# Editing a minibinder against a DUF2203 domain-containing protein

Target, a DUF2203 domain-containing protein from a Gemmatimonadota bacterium: MTRKSDVRFFTVEEANRTLPLVSRIMADIVEENDRLQELLPTLKEARMRARRNPAASEELEVLRADVATISARLEGYLKELGQIGCVFKGPQGLVDFYSMREGRPIYLCWRYGEDQVRYWHELNGGFSGRLELESELMTSS

Starting minibinder: SSEEEAREALREFIEAFIKNGKIEALRVLRRILEKFREKARKNGGEYDSTLRLLERAYEILSSQ

All structures and binding outcomes described here are computational predictions, not measurements.

## Helix 3 and the target's acidic patch

The first mutant is Arg56Tyr. The binder's Arg56 forms salt bridges with target Asp28 and Glu80 and rests against Tyr77 and Glu80. According to the prediction, this mutant binds far worse than the starting design, which remains the parent, the design on which further edits are made. No reliable bound arrangement emerges, probably because a neutral ring cannot replace arginine's charge pairing with the acidic side chains.

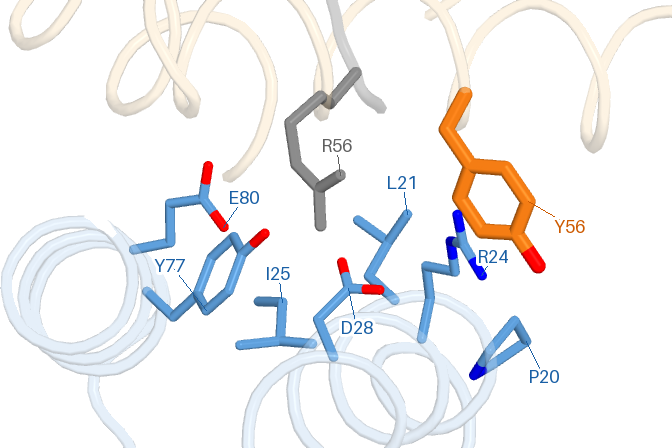
Arg56Tyr near target Asp28, Tyr77 and Glu80, with the old side chain gray, the new one orange and target residues blue. Only one of the repeated predictions is pictured each time, with dashes for its possible hydrogen bonds; the text follows the consensus of the predictions, so the two can differ.

## Helix 1 and the central hydrophobic patch

Asn20Lys changes a helix 1 residue that has no lasting contact with the target. The binder ends up binding better in the model, and this mutant becomes the parent. Lys20 finds no steady partner either, so the contacts do not explain the gain.

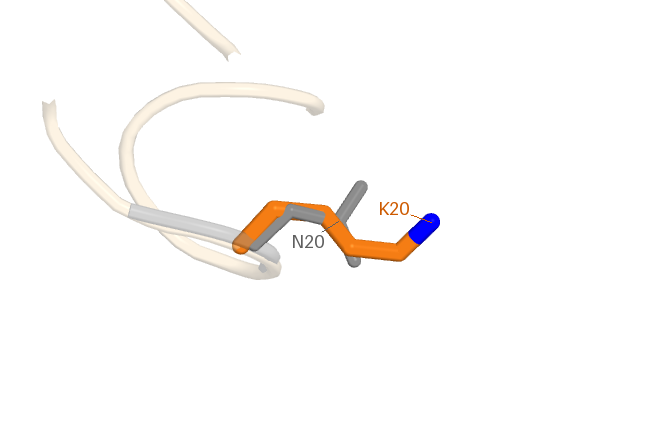
Asn20Lys, with no target residue near enough to be drawn.

Leu10Phe enlarges a helix 1 side chain that lies against target Gln83. With this edit, the modelled binder appears to bind less tightly, so Leu10 stays. Phe10 touches both Gln83 and Ile84 of the target, while binder Ser49 loses its hydrogen bond and packing with target Lys79. The ring may be too bulky here, reaching a new neighbour at the expense of the overall fit.

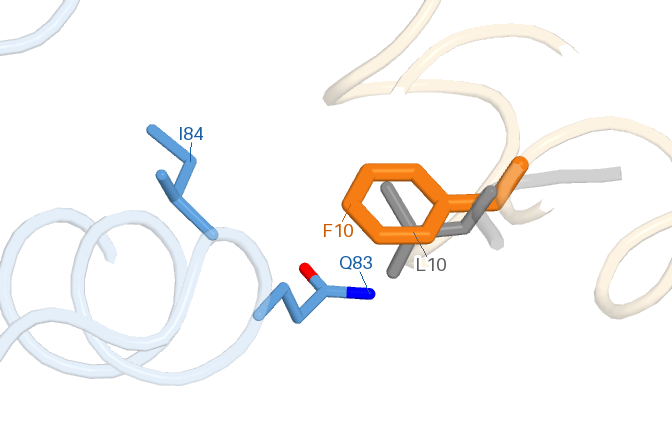
Leu10Phe beside target Gln83 and Ile84.

Ile18Ala + Leu53Phe edits helices 1 and 3 together. In the parent, Ile18 touches target Arg8 and Glu14 and makes a backbone hydrogen bond to Arg17, while Leu53 sits against target Glu80 and Gln83. Predicted affinity turns out higher, and both edits join Lys20 in the new parent.

Ala18 gives up Arg8 but keeps the other contacts, and Phe53 extends its reach to target Leu21 and Ile84. Elsewhere, binder Lys19 gains a backbone hydrogen bond to target Arg17, while binder Ile14 and Ser49 lose some packing. The ring plausibly covers the target's hydrophobic patch more fully, although neither edit can be credited separately.

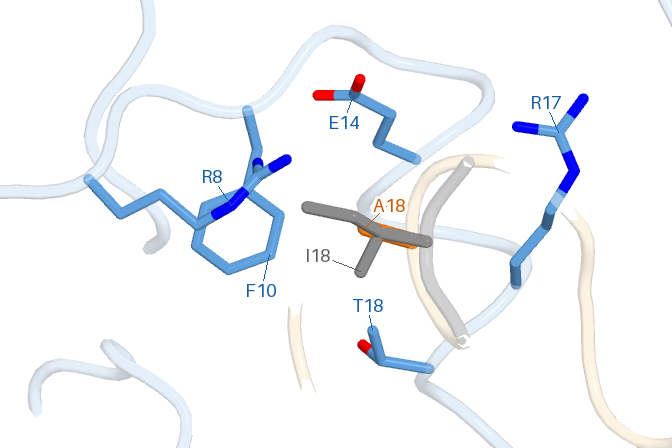
Ile18Ala among target Arg8, Phe10, Glu14, Arg17 and Thr18.

Next comes Phe17Leu + Thr50Ile. Binder Phe17 lies across target Arg17, Thr18 and Leu21, and binder Thr50 hydrogen-bonds to target Gln83. By the prediction, this mutant may well bind just as before, and the parent is kept. Leu17 holds the same partners, Ile50 only grazes Gln83, and binder Gln64 now rests on target Pro20. This suggests that a smaller hydrophobic residue can serve at position 17 and that the Thr50 hydrogen bond is dispensable.

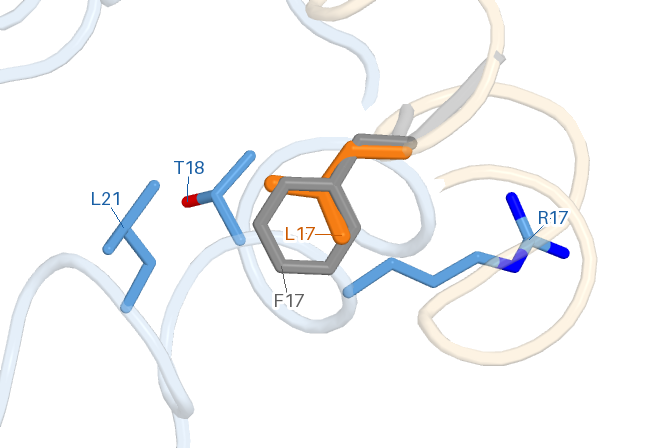
Phe17Leu against target Arg17, Thr18 and Leu21.

Ile14Gln + Ala57Leu alters Ile14, which touches target Ile84 from helix 1, and Ala57, which touches target Leu21 from helix 3. The mutant is predicted to bind far worse than the parent and is dropped. Its position on the target is too uncertain to assign contacts. Glutamine may put a polar group in a greasy spot, leucine may overfill a space suited to alanine, or both.

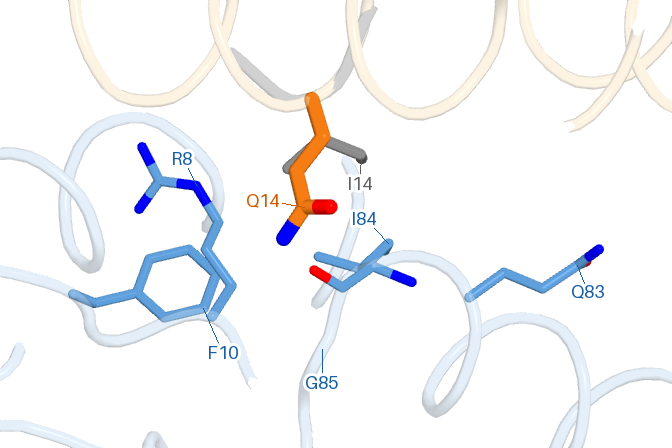
Ile14Gln laid onto the parent's pose, near target Arg8, Phe10, Gln83 and Ile84.

## The polar rim and the C-terminus

In Glu15Gly + Lys20Gln, the outgoing glutamate forms a salt bridge with target Arg8, and the lysine only brushes target Arg17. The modelled binder ends up binding about as well as before, so neither edit is kept. Gly15 and Gln20 have little contact with those arginines. Binder Ile14 picks up target Arg8, while binder Lys19 and Arg56 lose packing on target Glu14 and Glu80, respectively. The Glu15 salt bridge seems to add little, as is common where water competes for charged groups.

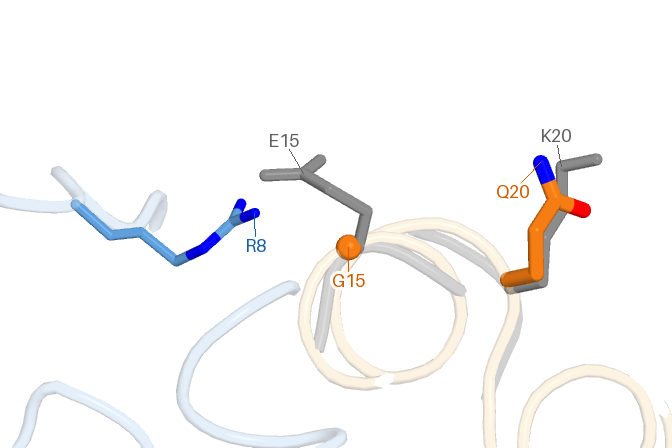
Glu15Gly + Lys20Gln, shown with target Arg8.

Gln64Arg replaces the binder's last residue, which hydrogen-bonds to the backbone of target Pro20. In the prediction, the binder appears to hold the target just as tightly, and the parent stands. Arg64 settles on no partner, and binder Arg56 loses its packing against target Glu80. Chain ends are often mobile, which may be why this hydrogen bond is worth little.

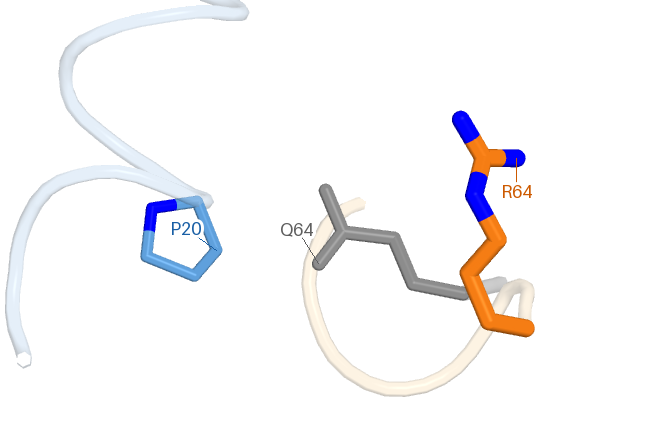
Gln64Arg near target Pro20.

## The helical faces around target Tyr77 and Leu21

Arg56Ser returns to the arginine that bridges target Asp28 and Glu80 and leans on Tyr77. In this parent it also sits near the like charge of target Arg24. Computed affinity turns out far lower, and Arg56 is retained. The mutant has no dependable binding geometry. Since a large ring and a small polar residue both fare badly, the likely requirement is a positive charge on a long side chain, even with Arg24 nearby.

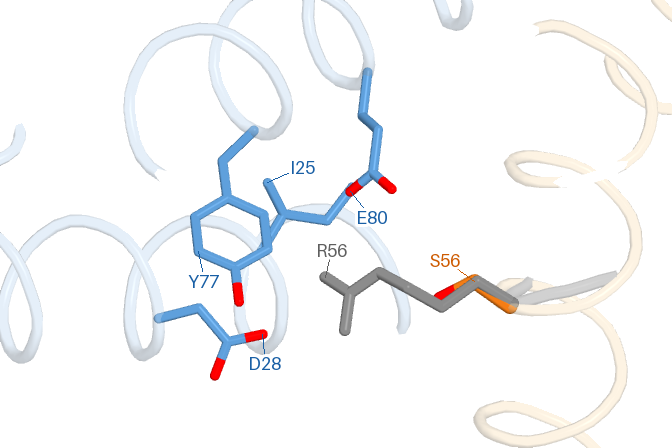
Arg56Ser overlaid on the parent's pose, with target Ile25, Asp28, Tyr77 and Glu80.

Ile14Phe + Ile60Glu changes the binder's contact with target Ile84 at position 14 and with target Leu21 and Arg24 at position 60. The prediction suggests that this binder may well bind far less avidly, and it is set aside. It cannot be placed on the target with confidence. Glutamate could in principle pair with Arg24, but burying its charge against Leu21 is probably costly. Phe14 may also crowd its site, so the cause remains open.

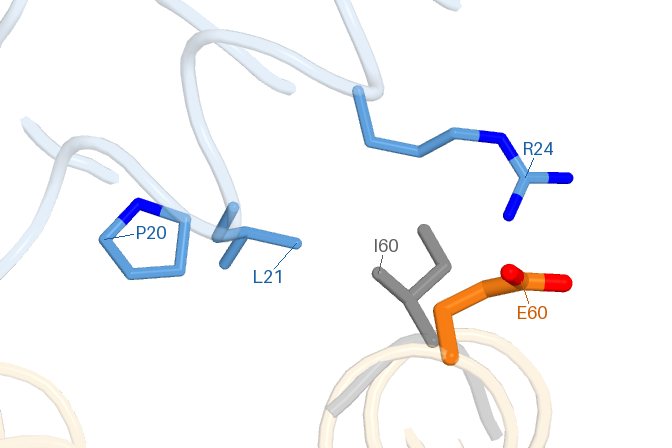
Ile60Glu laid onto the parent's pose, beside target Pro20, Leu21 and Arg24.

## Contacts around target Gln83, Glu14 and Arg17

Leu10Ala trims the side chain that rests on target Gln83. According to the prediction, the mutant binds no differently from the parent, which is kept. Ala10 scarcely reaches Gln83, and binder Ser49 loses its hydrogen bond to target Lys79. That bond also disappears with Leu10Phe, so its loss alone is unlikely to explain the earlier drop. Excess bulk fits both results better.

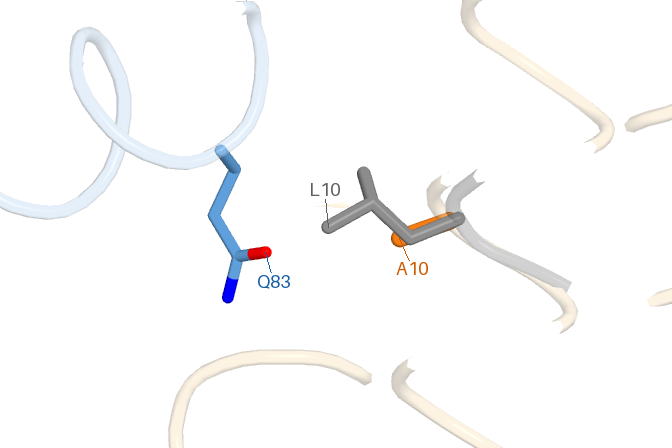
Leu10Ala next to target Gln83.

Ala18Val enlarges a residue that touches target Glu14 and makes a backbone hydrogen bond to target Arg17. The binder ends up with about the same predicted affinity, and Ala18 stays. Val18 keeps both interactions and adds target Phe10. Binder Ile14 regains target Arg8, and binder Lys19 is no longer close to that like charge. Added contacts need not improve a design, and the backbone bond here seems indifferent to which of these side chains is present.

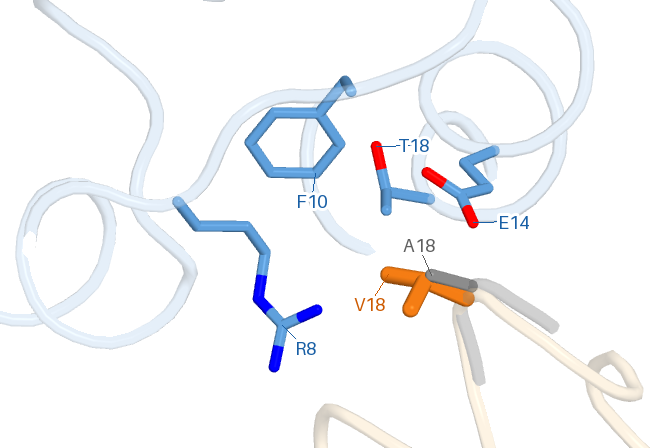
Ala18Val among target Arg8, Phe10, Glu14 and Thr18.

Lys19Asp + Phe53Asn reverses a charge and replaces a ring. Binder Lys19 packs and forms a salt bridge with target Glu14, makes a backbone hydrogen bond to Arg17 and lies near Arg8. Binder Phe53 covers target Leu21, Glu80, Gln83 and Ile84. The modelled binder appears to bind far less tightly and is discarded. No convincing complex is found. Asp19 may repel Glu14, and Asn53 may leave the hydrophobic patch poorly covered, but their effects cannot be separated.

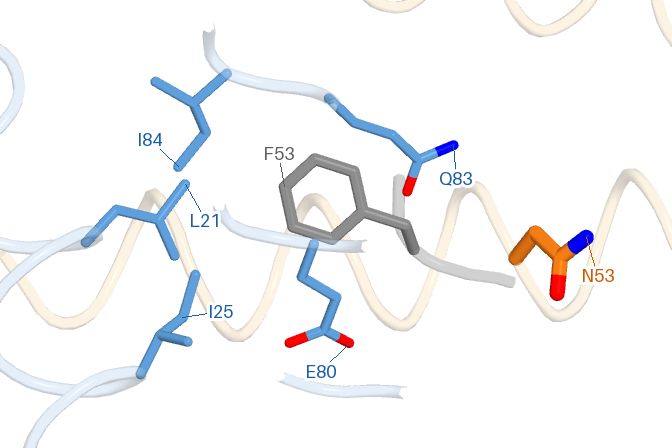
Phe53Asn overlaid on the parent's pose, with target Leu21, Ile25, Glu80, Gln83 and Ile84.

Phe17Lys puts a charged side chain where the ring meets target Arg17, Thr18 and Leu21. Predicted affinity turns out far lower, so Phe17 remains. The model gives no trustworthy placement for this mutant. Lysine would bring a positive charge up to both Arg17 and the nonpolar Leu21. Together with the tolerance for leucine, this suggests that position 17 needs hydrophobicity more than aromaticity.

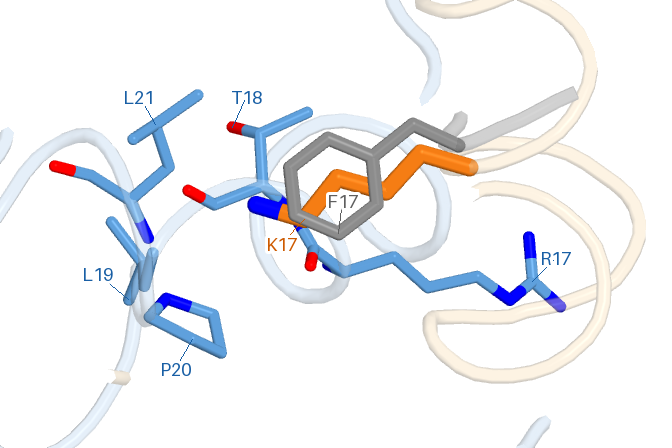
Phe17Lys laid onto the parent's pose, near target Arg17, Thr18, Pro20 and Leu21.

## The flanks of helix 1

Leu10Ser + Lys20Gln replaces the leucine lying against target Gln83 and the lysine that skims target Arg17. In the model, the binder may well bind just as before, and the parent is unchanged. Ser10 hydrogen-bonds to Gln83, Gln20 stays at the fringe of Arg17, and binder Ser49 again loses its bond to target Lys79. Position 10 seems to accept small residues, polar or not. Glutamine is again tolerated at position 20, which argues against charge alone explaining the Asn20Lys gain.

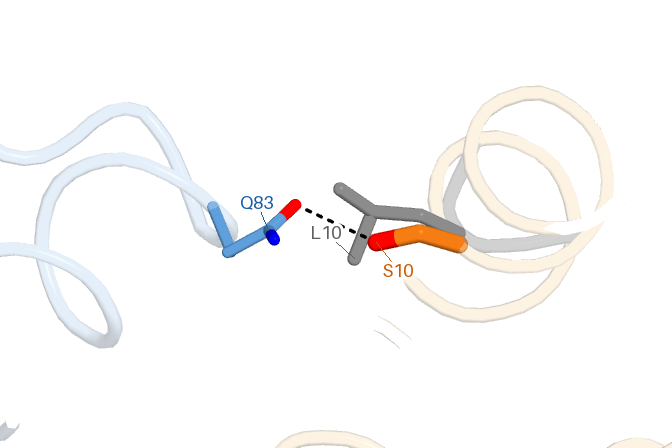
Leu10Ser beside target Gln83.

Glu15Gln neutralizes the binder's salt-bridge partner for target Arg8. The mutant is predicted to bind no differently from the parent and is not carried forward. Gln15 hydrogen-bonds to Arg8 instead, while binder Lys19 loses its backbone bond to target Arg17. As with glycine, the result suggests that a negative charge here is optional.

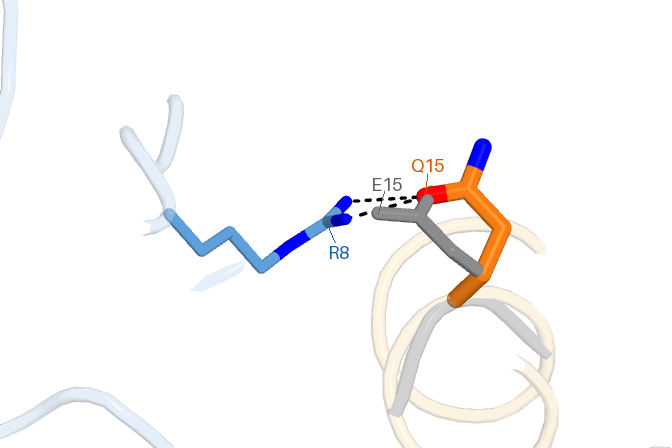
Glu15Gln next to target Arg8.

## The interface as a whole

The best design by predicted binding carries Ile18Ala + Asn20Lys + Leu53Phe: SSEEEAREALREFIEAFAKKGKIEALRVLRRILEKFREKARKNGGEYDSTLRFLERAYEILSSQ

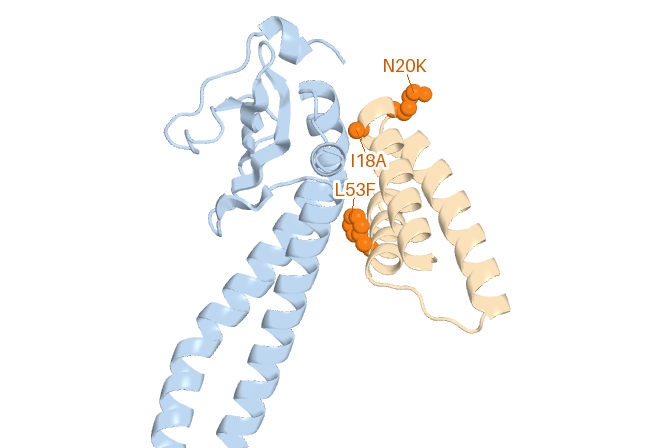
The final complex, with the target pale blue, the binder pale orange and side chains that differ from the start as orange spheres.

The predictions favor a binder that covers the hydrophobic surface around target Leu21 and Ile84 while pairing Arg56 with target Asp28 and Glu80. Single edits give the clearest evidence for keeping arginine at binder position 56 and a hydrophobic residue at 17. Paired edits, less conclusively, favor Phe53 together with Ala18, isoleucine at 14 and 60, a small residue at 57, and Lys19 opposite target Glu14. Lysine does better than asparagine at position 20, for reasons the contacts leave unclear.

Binder positions 15, 50 and 64 appear forgiving, and position 10 accepts leucine or smaller residues. The changes to avoid are a bulky ring at 10, loss of the arginine at 56, and polar or charged side chains facing the target's hydrophobic patch.